Scientist: Which surface of the target does the binder cover, and what is it made of? The target is the alanyl-tRNA synthetase class IIc N-terminal domain-containing protein from Mesangiospermae, or one domain of it, and the binder is a nanobody.
Colleague: It covers parts of several helices and a short loop. Greasy side chains dominate, with acidic residues around them and some exposed backbone. Structures and outcomes alike are computed: each replacement's effect is inferred from how a prediction model rates the interface, and nothing is measured.

Scientist: These are the starting sequences, numbered straight along each chain.
Target sequence: MKGIEKFKKTAQDVQGKIFRGQDAFILWDTYGFPLDLTQLMAEERGLAVDVEGFNIAMNEARERCHLSTA
Starting nanobody: QVQLQESGGGLVQAGGSLRLSCAASGSTSGINYMGWYRQAPGKQRELVAVIIDGEAIYADSVKGRFTISRDNAKNTVYLQMDSLRPEDTAVYYCNAQLRSERPLQYWGQGTQVTVSS

The two are predicted to dock like this:
Amino acid sequence: MKGIEKFKKTAQDVQGKIFRGQDAFILWDTYGFPLDLTQLMAEERGLAVDVEGFNIAMNEARERCHLSTA
Amino acid sequence: QVQLQESGGGLVQAGGSLRLSCAASGSTSGINYMGWYRQAPGKQRELVAVIIDGEAIYADSVKGRFTISRDNAKNTVYLQMDSLRPEDTAVYYCNAQLRSERPLQYWGQGTQVTVSS
């Protein structure tokens, strides 16, 4: 699935007006879809991106990497 | 490794036009995203226009005035800038991203665009 298609499906499935930060992180990490593009396209659809949630997801991914081996 | 080379910047009067080019070389087969950002003095770098998955996406401030296009055979992206305004003055940076297990971003050196009245 291409990043544009992933964004569109995620945006379509949003309940309320908040695009989840974890979903924005998946777009960045898995699809190479940058946060600022997600914000631009979400705003066009009347959605706000949870940037704090994005940062939390980023930090959690780093913590898993630090705990993977010793 | 991807190298990005911008060209086409310069000085132009308000209402004029410029066409920027960005040629990508090196390991370019994995590029899924090419586009343009700009940075004016004292401001944060901002997205101008991108092509991703064959779609062109523009910042609101440039819609209707700027057109992005890509020549896949030359691995080159173009930004046609029409109806230029003094507020378009900035260093314009080419950006490319490779699709991989971790995102890899490449940036050009930047090209100055100056719009005078």

Colleague: In the starting model, the binder's CDR2 lies over the target's Ile4, Phe33, Leu37 and Met41. Its CDR1 meets Tyr31 and Pro34, and its CDR3 reaches Trp28 and Pro34. In the framework, Tyr37 hydrogen-bonds to target Asp36, and Lys63 forms a salt bridge with target Glu44.

Scientist: The first trial is P103S, in CDR3. Pro103 rests against target Trp28. What does serine do?
Colleague: The design ranks about the same, so the starting design remains the current lead. Ser103 still touches Trp28, and nearby Arg102 gains a salt bridge with target Asp29. Perhaps the small serine simply offers Trp28 no more than proline did.

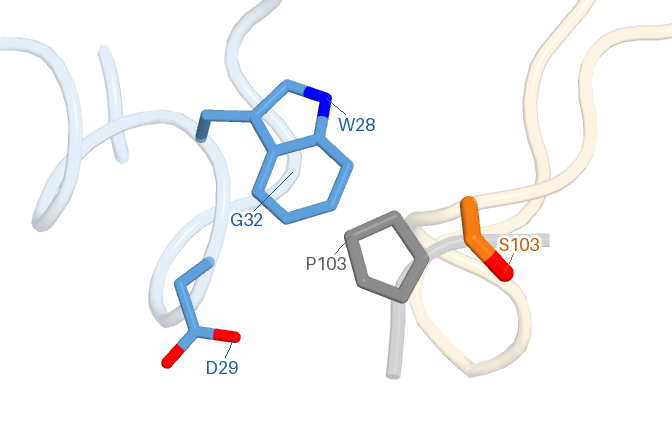
Close-up of P103S, with the old side chain gray, the new one orange, and target residues Trp28, Asp29 and Gly32 blue. In every panel, a dashed line is a polar contact in that particular model; only those that persist from model to model count as bonds in the text.

Scientist: Next, two CDR2 replacements together: I52L and I57D. Ile52 touches target Ile4 and Phe33, while Ile57 covers Leu37 and Met41.
Colleague: The modelled interaction gets weaker, and the current lead stays. The model finds no placement it trusts, so there are no new contacts to read. A charged aspartate is probably a poor fit for the greasy patch under Ile57, but the pair can't be separated.

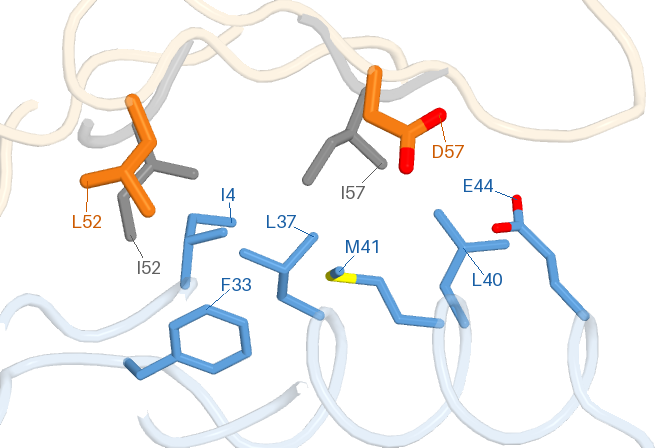
Close-up of I52L and I57D, laid onto the earlier design's pose, with target residues Ile4, Phe33, Leu37, Leu40, Met41 and Glu44.

Scientist: Now Y58K in CDR2 with P103H in CDR3. Tyr58 only grazes target Leu40 and Glu44, and Pro103 sits on Trp28.
Colleague: This pair ranks better and becomes the current lead. Lys58 still only grazes the same two residues. His103 hydrogen-bonds to the backbone of target Trp28 and Asp29 and lies against both. Histidine is both polar and aromatic, which may suit this spot, though the gain belongs to the pair.

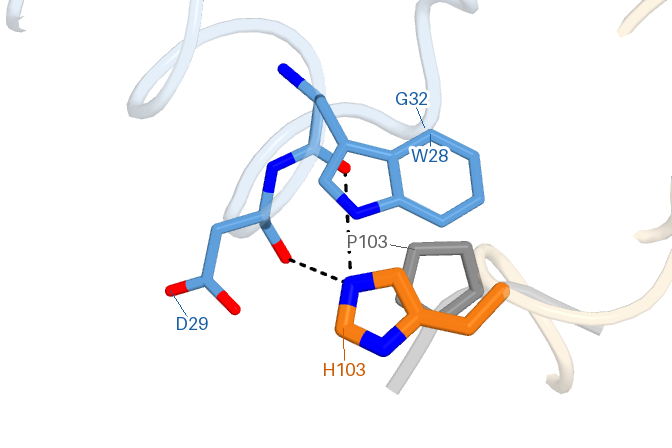
Close-up of P103H, with target residues Trp28, Asp29 and Gly32.

Scientist: On that lead, Y33H changes CDR1, where Tyr33 rests on target Pro34. Does histidine serve as well?
Colleague: No, the design ranks worse, and the lead is unchanged. His33 keeps the Pro34 contact, but Arg102 of the binder loses its contacts with target Thr30. Histidine is smaller and more polar than tyrosine, which may make it a poorer partner for proline.

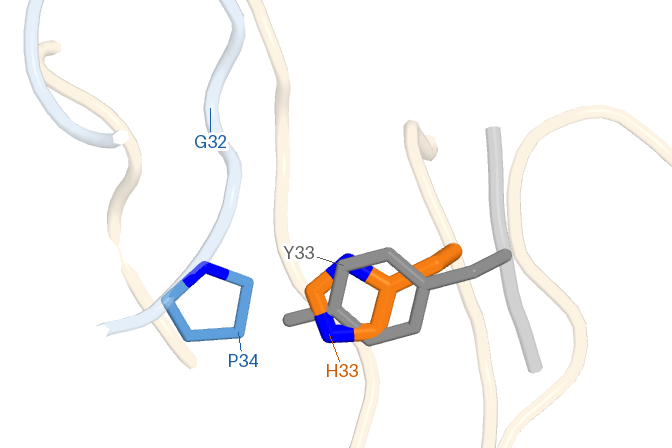
Close-up of Y33H, with target residues Gly32 and Pro34.

Scientist: The next trial joins I57R in CDR2 and R102T in CDR3. Ile57 covers target Leu37, Leu40 and Met41. Arg102 hydrogen-bonds to the backbone of Asp29 and Thr30 and touches Thr30, Tyr31 and Gly32.
Colleague: The predicted interaction weakens, so both replacements are dropped. The binder's placement becomes uncertain, and the new contacts can't be trusted. Arginine probably puts a charge where the target is greasy, while threonine is too short to replace all of Arg102's reach. Either could be responsible.

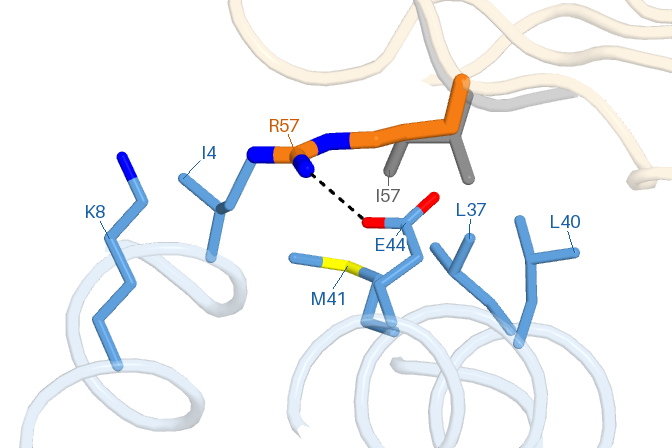
Close-up of I57R, with target residues Ile4, Lys8, Leu37, Leu40, Met41 and Glu44.

Scientist: What about D53Y with A59M, both in CDR2? Asp53 sits against target Lys2 and Ile4; Ala59 just brushes Leu40.
Colleague: That ranks far worse, and the current lead holds. Again the model commits to no reliable pose. Tyrosine removes a negative charge beside Lys2, and methionine is much bulkier than alanine. Both are plausible causes, and the trial doesn't tell them apart.

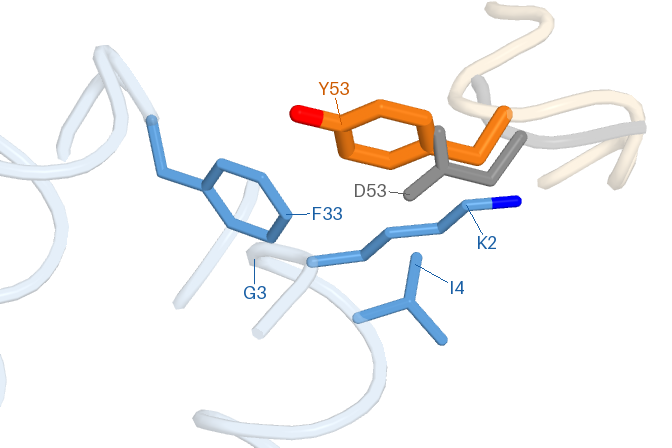
Close-up of D53Y, laid onto the earlier design's pose, with target residues Lys2, Gly3, Ile4 and Phe33.

Scientist: H103L comes alone. His103 hydrogen-bonds to the backbone of target Trp28 and Asp29 and touches both side chains' residues. Can a greasy leucine stand in?
Colleague: It makes the modelled interaction weaker, so His103 stays in the lead. Leu103 keeps Trp28 but loses Asp29 and both hydrogen bonds. Since this is the only replacement, the likely reason is that leucine's side chain cannot hydrogen-bond.

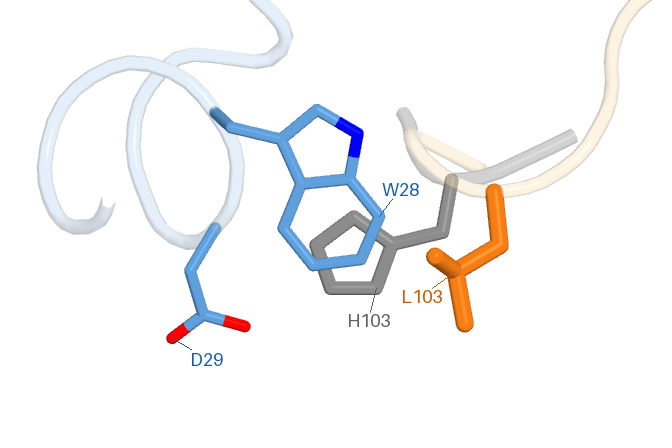
Close-up of H103L, with target residues Trp28 and Asp29.

Scientist: Then Y33D in CDR1 with R102G in CDR3. Tyr33 rests on target Pro34, and Arg102 holds the Asp29–Gly32 stretch, partly through backbone hydrogen bonds.
Colleague: The pair ranks worse and isn't carried forward. The whole pose shifts: Asp33 scarcely meets Gly32 and Pro34, and Gly102 scarcely meets Trp28. Both newcomers are smaller, and glycine has no side chain to reach with, which probably costs contact. The shares can't be divided.

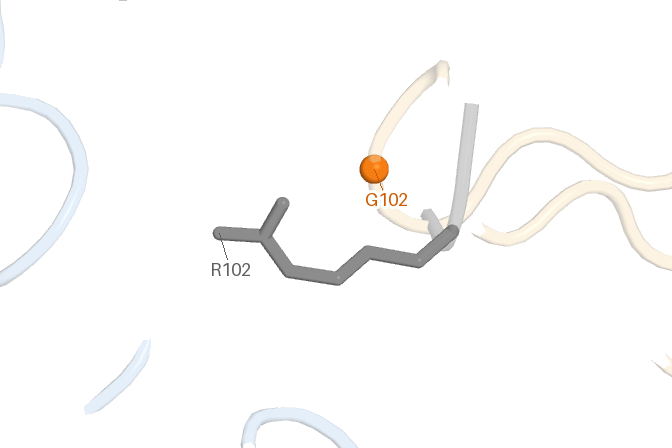
Close-up of R102G, with the old binder laid onto the new pose and no target residue close enough to be drawn.

Scientist: I57W and H103A go together next. Ile57 covers target Leu37, Leu40 and Met41; His103 holds Trp28 and Asp29.
Colleague: The result ranks far worse, leaving the lead as it was. No dependable pose emerges. Tryptophan is greasy but may be too large for Ile57's place, and alanine cannot make histidine's side-chain hydrogen bonds. The damage may come from either or both.

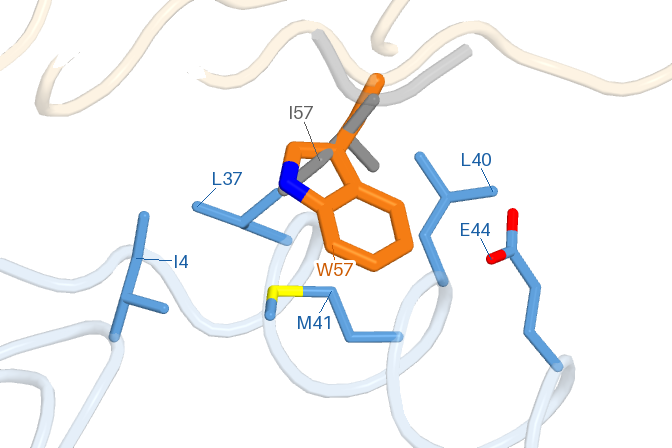
Close-up of I57W, with target residues Ile4, Leu37, Leu40, Met41 and Glu44.

Scientist: Consider Y33F with H103M. Tyr33 lies on target Pro34, and His103 makes its backbone hydrogen bonds at Trp28 and Asp29.
Colleague: The modelled interaction gets weaker, and the lead keeps its place. Phe33 still covers Pro34, whereas Met103 retains only Trp28. Losing histidine's hydrogen bonds is the likelier cause, in line with H103L, but phenylalanine isn't tested alone.

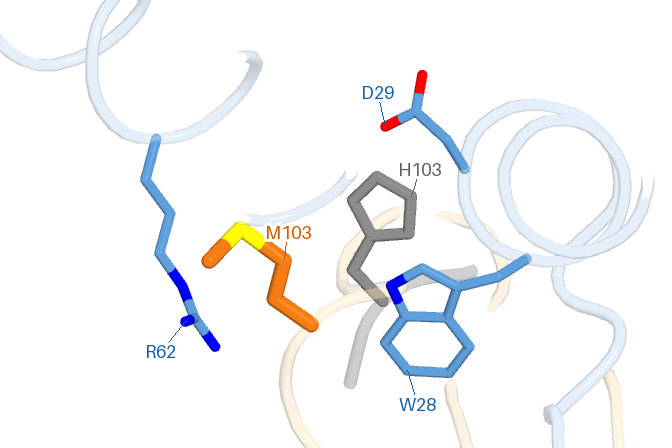
Close-up of H103M, with target residues Trp28, Asp29 and Arg62.

Scientist: A59G is a tiny replacement in CDR2. Ala59 barely reaches target Leu40. Does it matter?
Colleague: It does: the design ranks worse, and Ala59 stays. Gly59 still grazes Leu40, but the binder's Leu47 loses target Asp36, and its Asp60 comes near target Glu43, which carries the same charge. Glycine's extra flexibility may loosen this stretch.

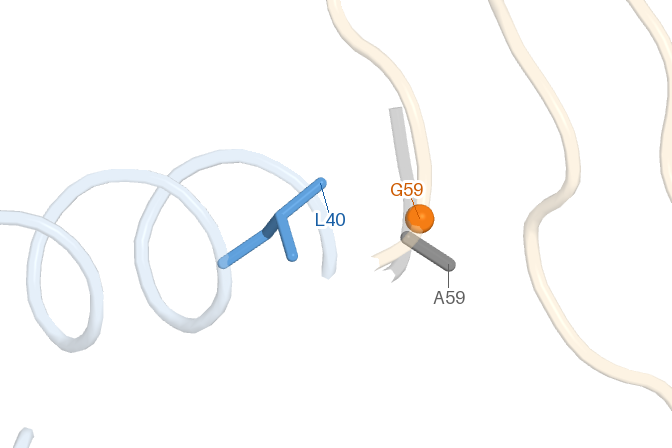
Close-up of A59G, with target residue Leu40.

Scientist: Back to CDR1 with Y33P. Tyr33 touches target Pro34 in the current lead.
Colleague: This one ranks better and becomes the new lead. Pro33 still touches Pro34. Elsewhere contacts are traded: Arg99 gains a hydrogen bond to the backbone of target Thr30, while Glu55 loses its salt bridge with target Lys8. A compact, nonpolar residue may suit Pro34, though the contacts alone don't settle why.

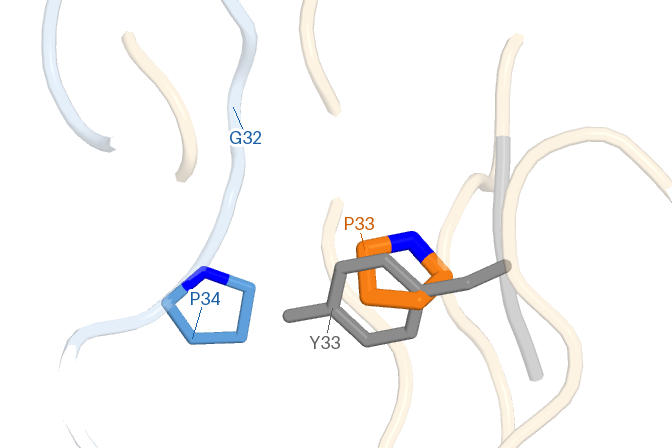
Close-up of Y33P, with target residues Gly32 and Pro34.

Scientist: From there, I52V and D53E change neighbours in CDR2. Ile52 touches target Ile4, Phe33 and Leu37; Asp53 now touches only Lys2.
Colleague: Together they rank worse, so the lead still has Ile52 and Asp53. Yet Val52 keeps all three contacts, and Glu53 adds hydrogen bonds to the backbone of target Gly3 and Ile4. Ile57 does lose Ile4, but the contacts don't really explain the drop.

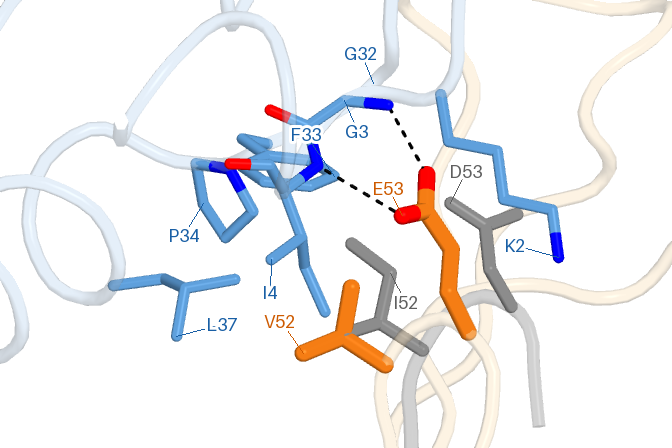
Close-up of I52V and D53E, with target residues Lys2, Gly3, Ile4, Gly32, Phe33, Pro34 and Leu37.

Scientist: D53E returns, this time with P33L in CDR1. Pro33 rests on target Pro34, and Asp53 on Lys2.
Colleague: Now the modelled interaction gets stronger, and this pair becomes the current lead. Leu33 keeps Pro34. Glu53 touches Lys2, Gly3 and Phe33 and hydrogen-bonds to the backbone of Gly3 and Ile4. Glutamate keeps the negative charge on a longer side chain, which may help it reach, but leucine may contribute too.

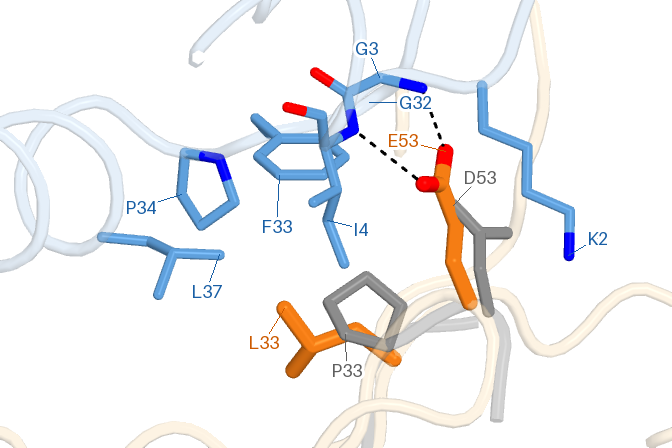
Close-up of P33L and D53E, with target residues Lys2, Gly3, Ile4, Gly32, Phe33, Pro34 and Leu37.

Scientist: I52L is now tried alone. Ile52 touches target Phe33 and Leu37. Leucine is equally greasy, so is it equivalent?
Colleague: Far from it: the design ranks far worse, and Ile52 remains. Leu52 keeps Phe33 but loses Leu37, and Glu53 loses Gly3 and Phe33. The two side chains are the same size but branch at different points, so shape is the likely problem.

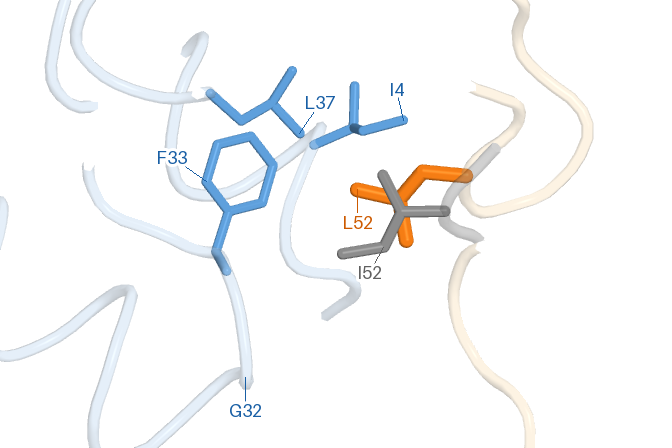
Close-up of I52L, with target residues Ile4, Gly32, Phe33 and Leu37.

Scientist: I52V comes back with R102I in CDR3. Ile52 touches target Phe33 and Leu37, and Arg102 now merely skims Trp28.
Colleague: The pair ranks better and takes over as the lead. Val52 meets Ile4 and Phe33, while Ile102 lies against Tyr31 and Gly32. Leu33 gives up Pro34, but Asn32 gains a hydrogen bond to the backbone of Tyr31. Swapping a charged arginine for a greasy isoleucine may favor contact here, though valine shares the credit.

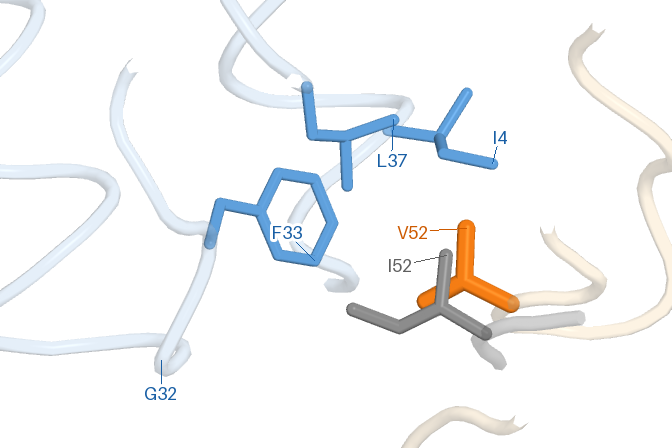
Close-up of I52V, with target residues Ile4, Gly32, Phe33 and Leu37.

Scientist: Then I102L and H103G, side by side in CDR3. Ile102 touches target Tyr31 and Gly32; His103 holds Trp28 and Asp29 with backbone hydrogen bonds.
Colleague: The modelled interaction becomes far weaker, and the lead is kept. Leu102 and Gly103 each have only a faint touch on Trp28. Glycine has no side chain to replace histidine's hydrogen bonds, a probable part of the loss, but leucine's share is unknown.

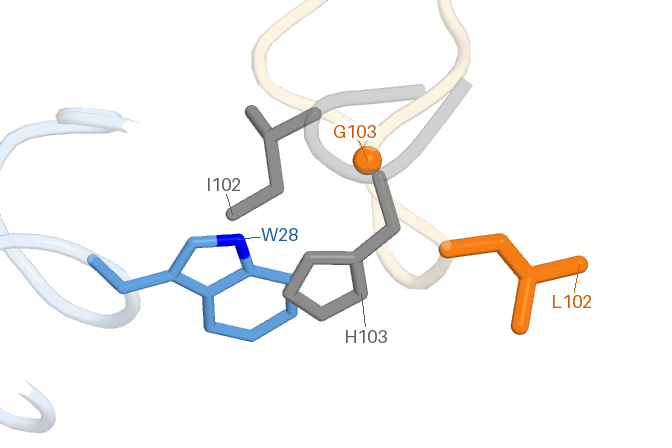
Close-up of I102L and H103G, with the old binder laid onto the new pose and target residue Trp28.

Scientist: So which design is the overall best?
Colleague: The one carrying Y33L, I52V, D53E, Y58K, R102I and P103H. It ranks far better than the start, and its predicted interface is confident.
Final nanobody: QVQLQESGGGLVQAGGSLRLSCAASGSTSGINLMGWYRQAPGKQRELVAVIVEGEAIKADSVKGRFTISRDNAKNTVYLQMDSLRPEDTAVYYCNAQLRSEIHLQYWGQGTQVTVSS

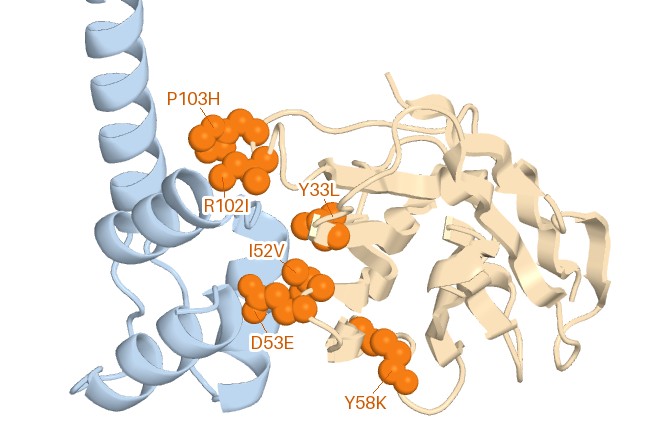
The whole final complex, with the target pale blue, the binder pale orange, and the side chains that differ from the start as orange spheres.

Scientist: What does this target want from a binder?
Colleague: The predictions favor histidine at 103, hydrogen-bonding to the backbone of target Trp28 and Asp29. Leucine alone weakens that spot, and methionine, alanine and glycine all appear in losing pairs.

At 52, they favor a compact side chain branched close to the backbone, isoleucine or valine, against target Phe33. Leucine is the one to avoid. Valine's own effect is unclear, as it appears in one losing pair and one winning pair.

At 53, keep an acid near target Lys2. Glutamate can also reach the backbone of Gly3 and Ile4, but its benefit depends on its partners or remains unproven.

At 57, keep isoleucine over target Leu37, Leu40 and Met41. Aspartate, arginine and tryptophan all sit in losing pairs, so charge and excess bulk look risky there, though none is tested alone.

Scientist: And the remaining positions?
Colleague: At 33, proline beats tyrosine and histidine falls short. Leucine is in the best design, but its own effect isn't isolated. At 102, isoleucine is favored only as part of a pair. Ala59 is worth keeping, since even glycine weakens the prediction.

The framework contacts, Tyr37 with target Asp36 and Lys63 with target Glu44, persist in the final model. They look worth preserving, though neither residue is varied.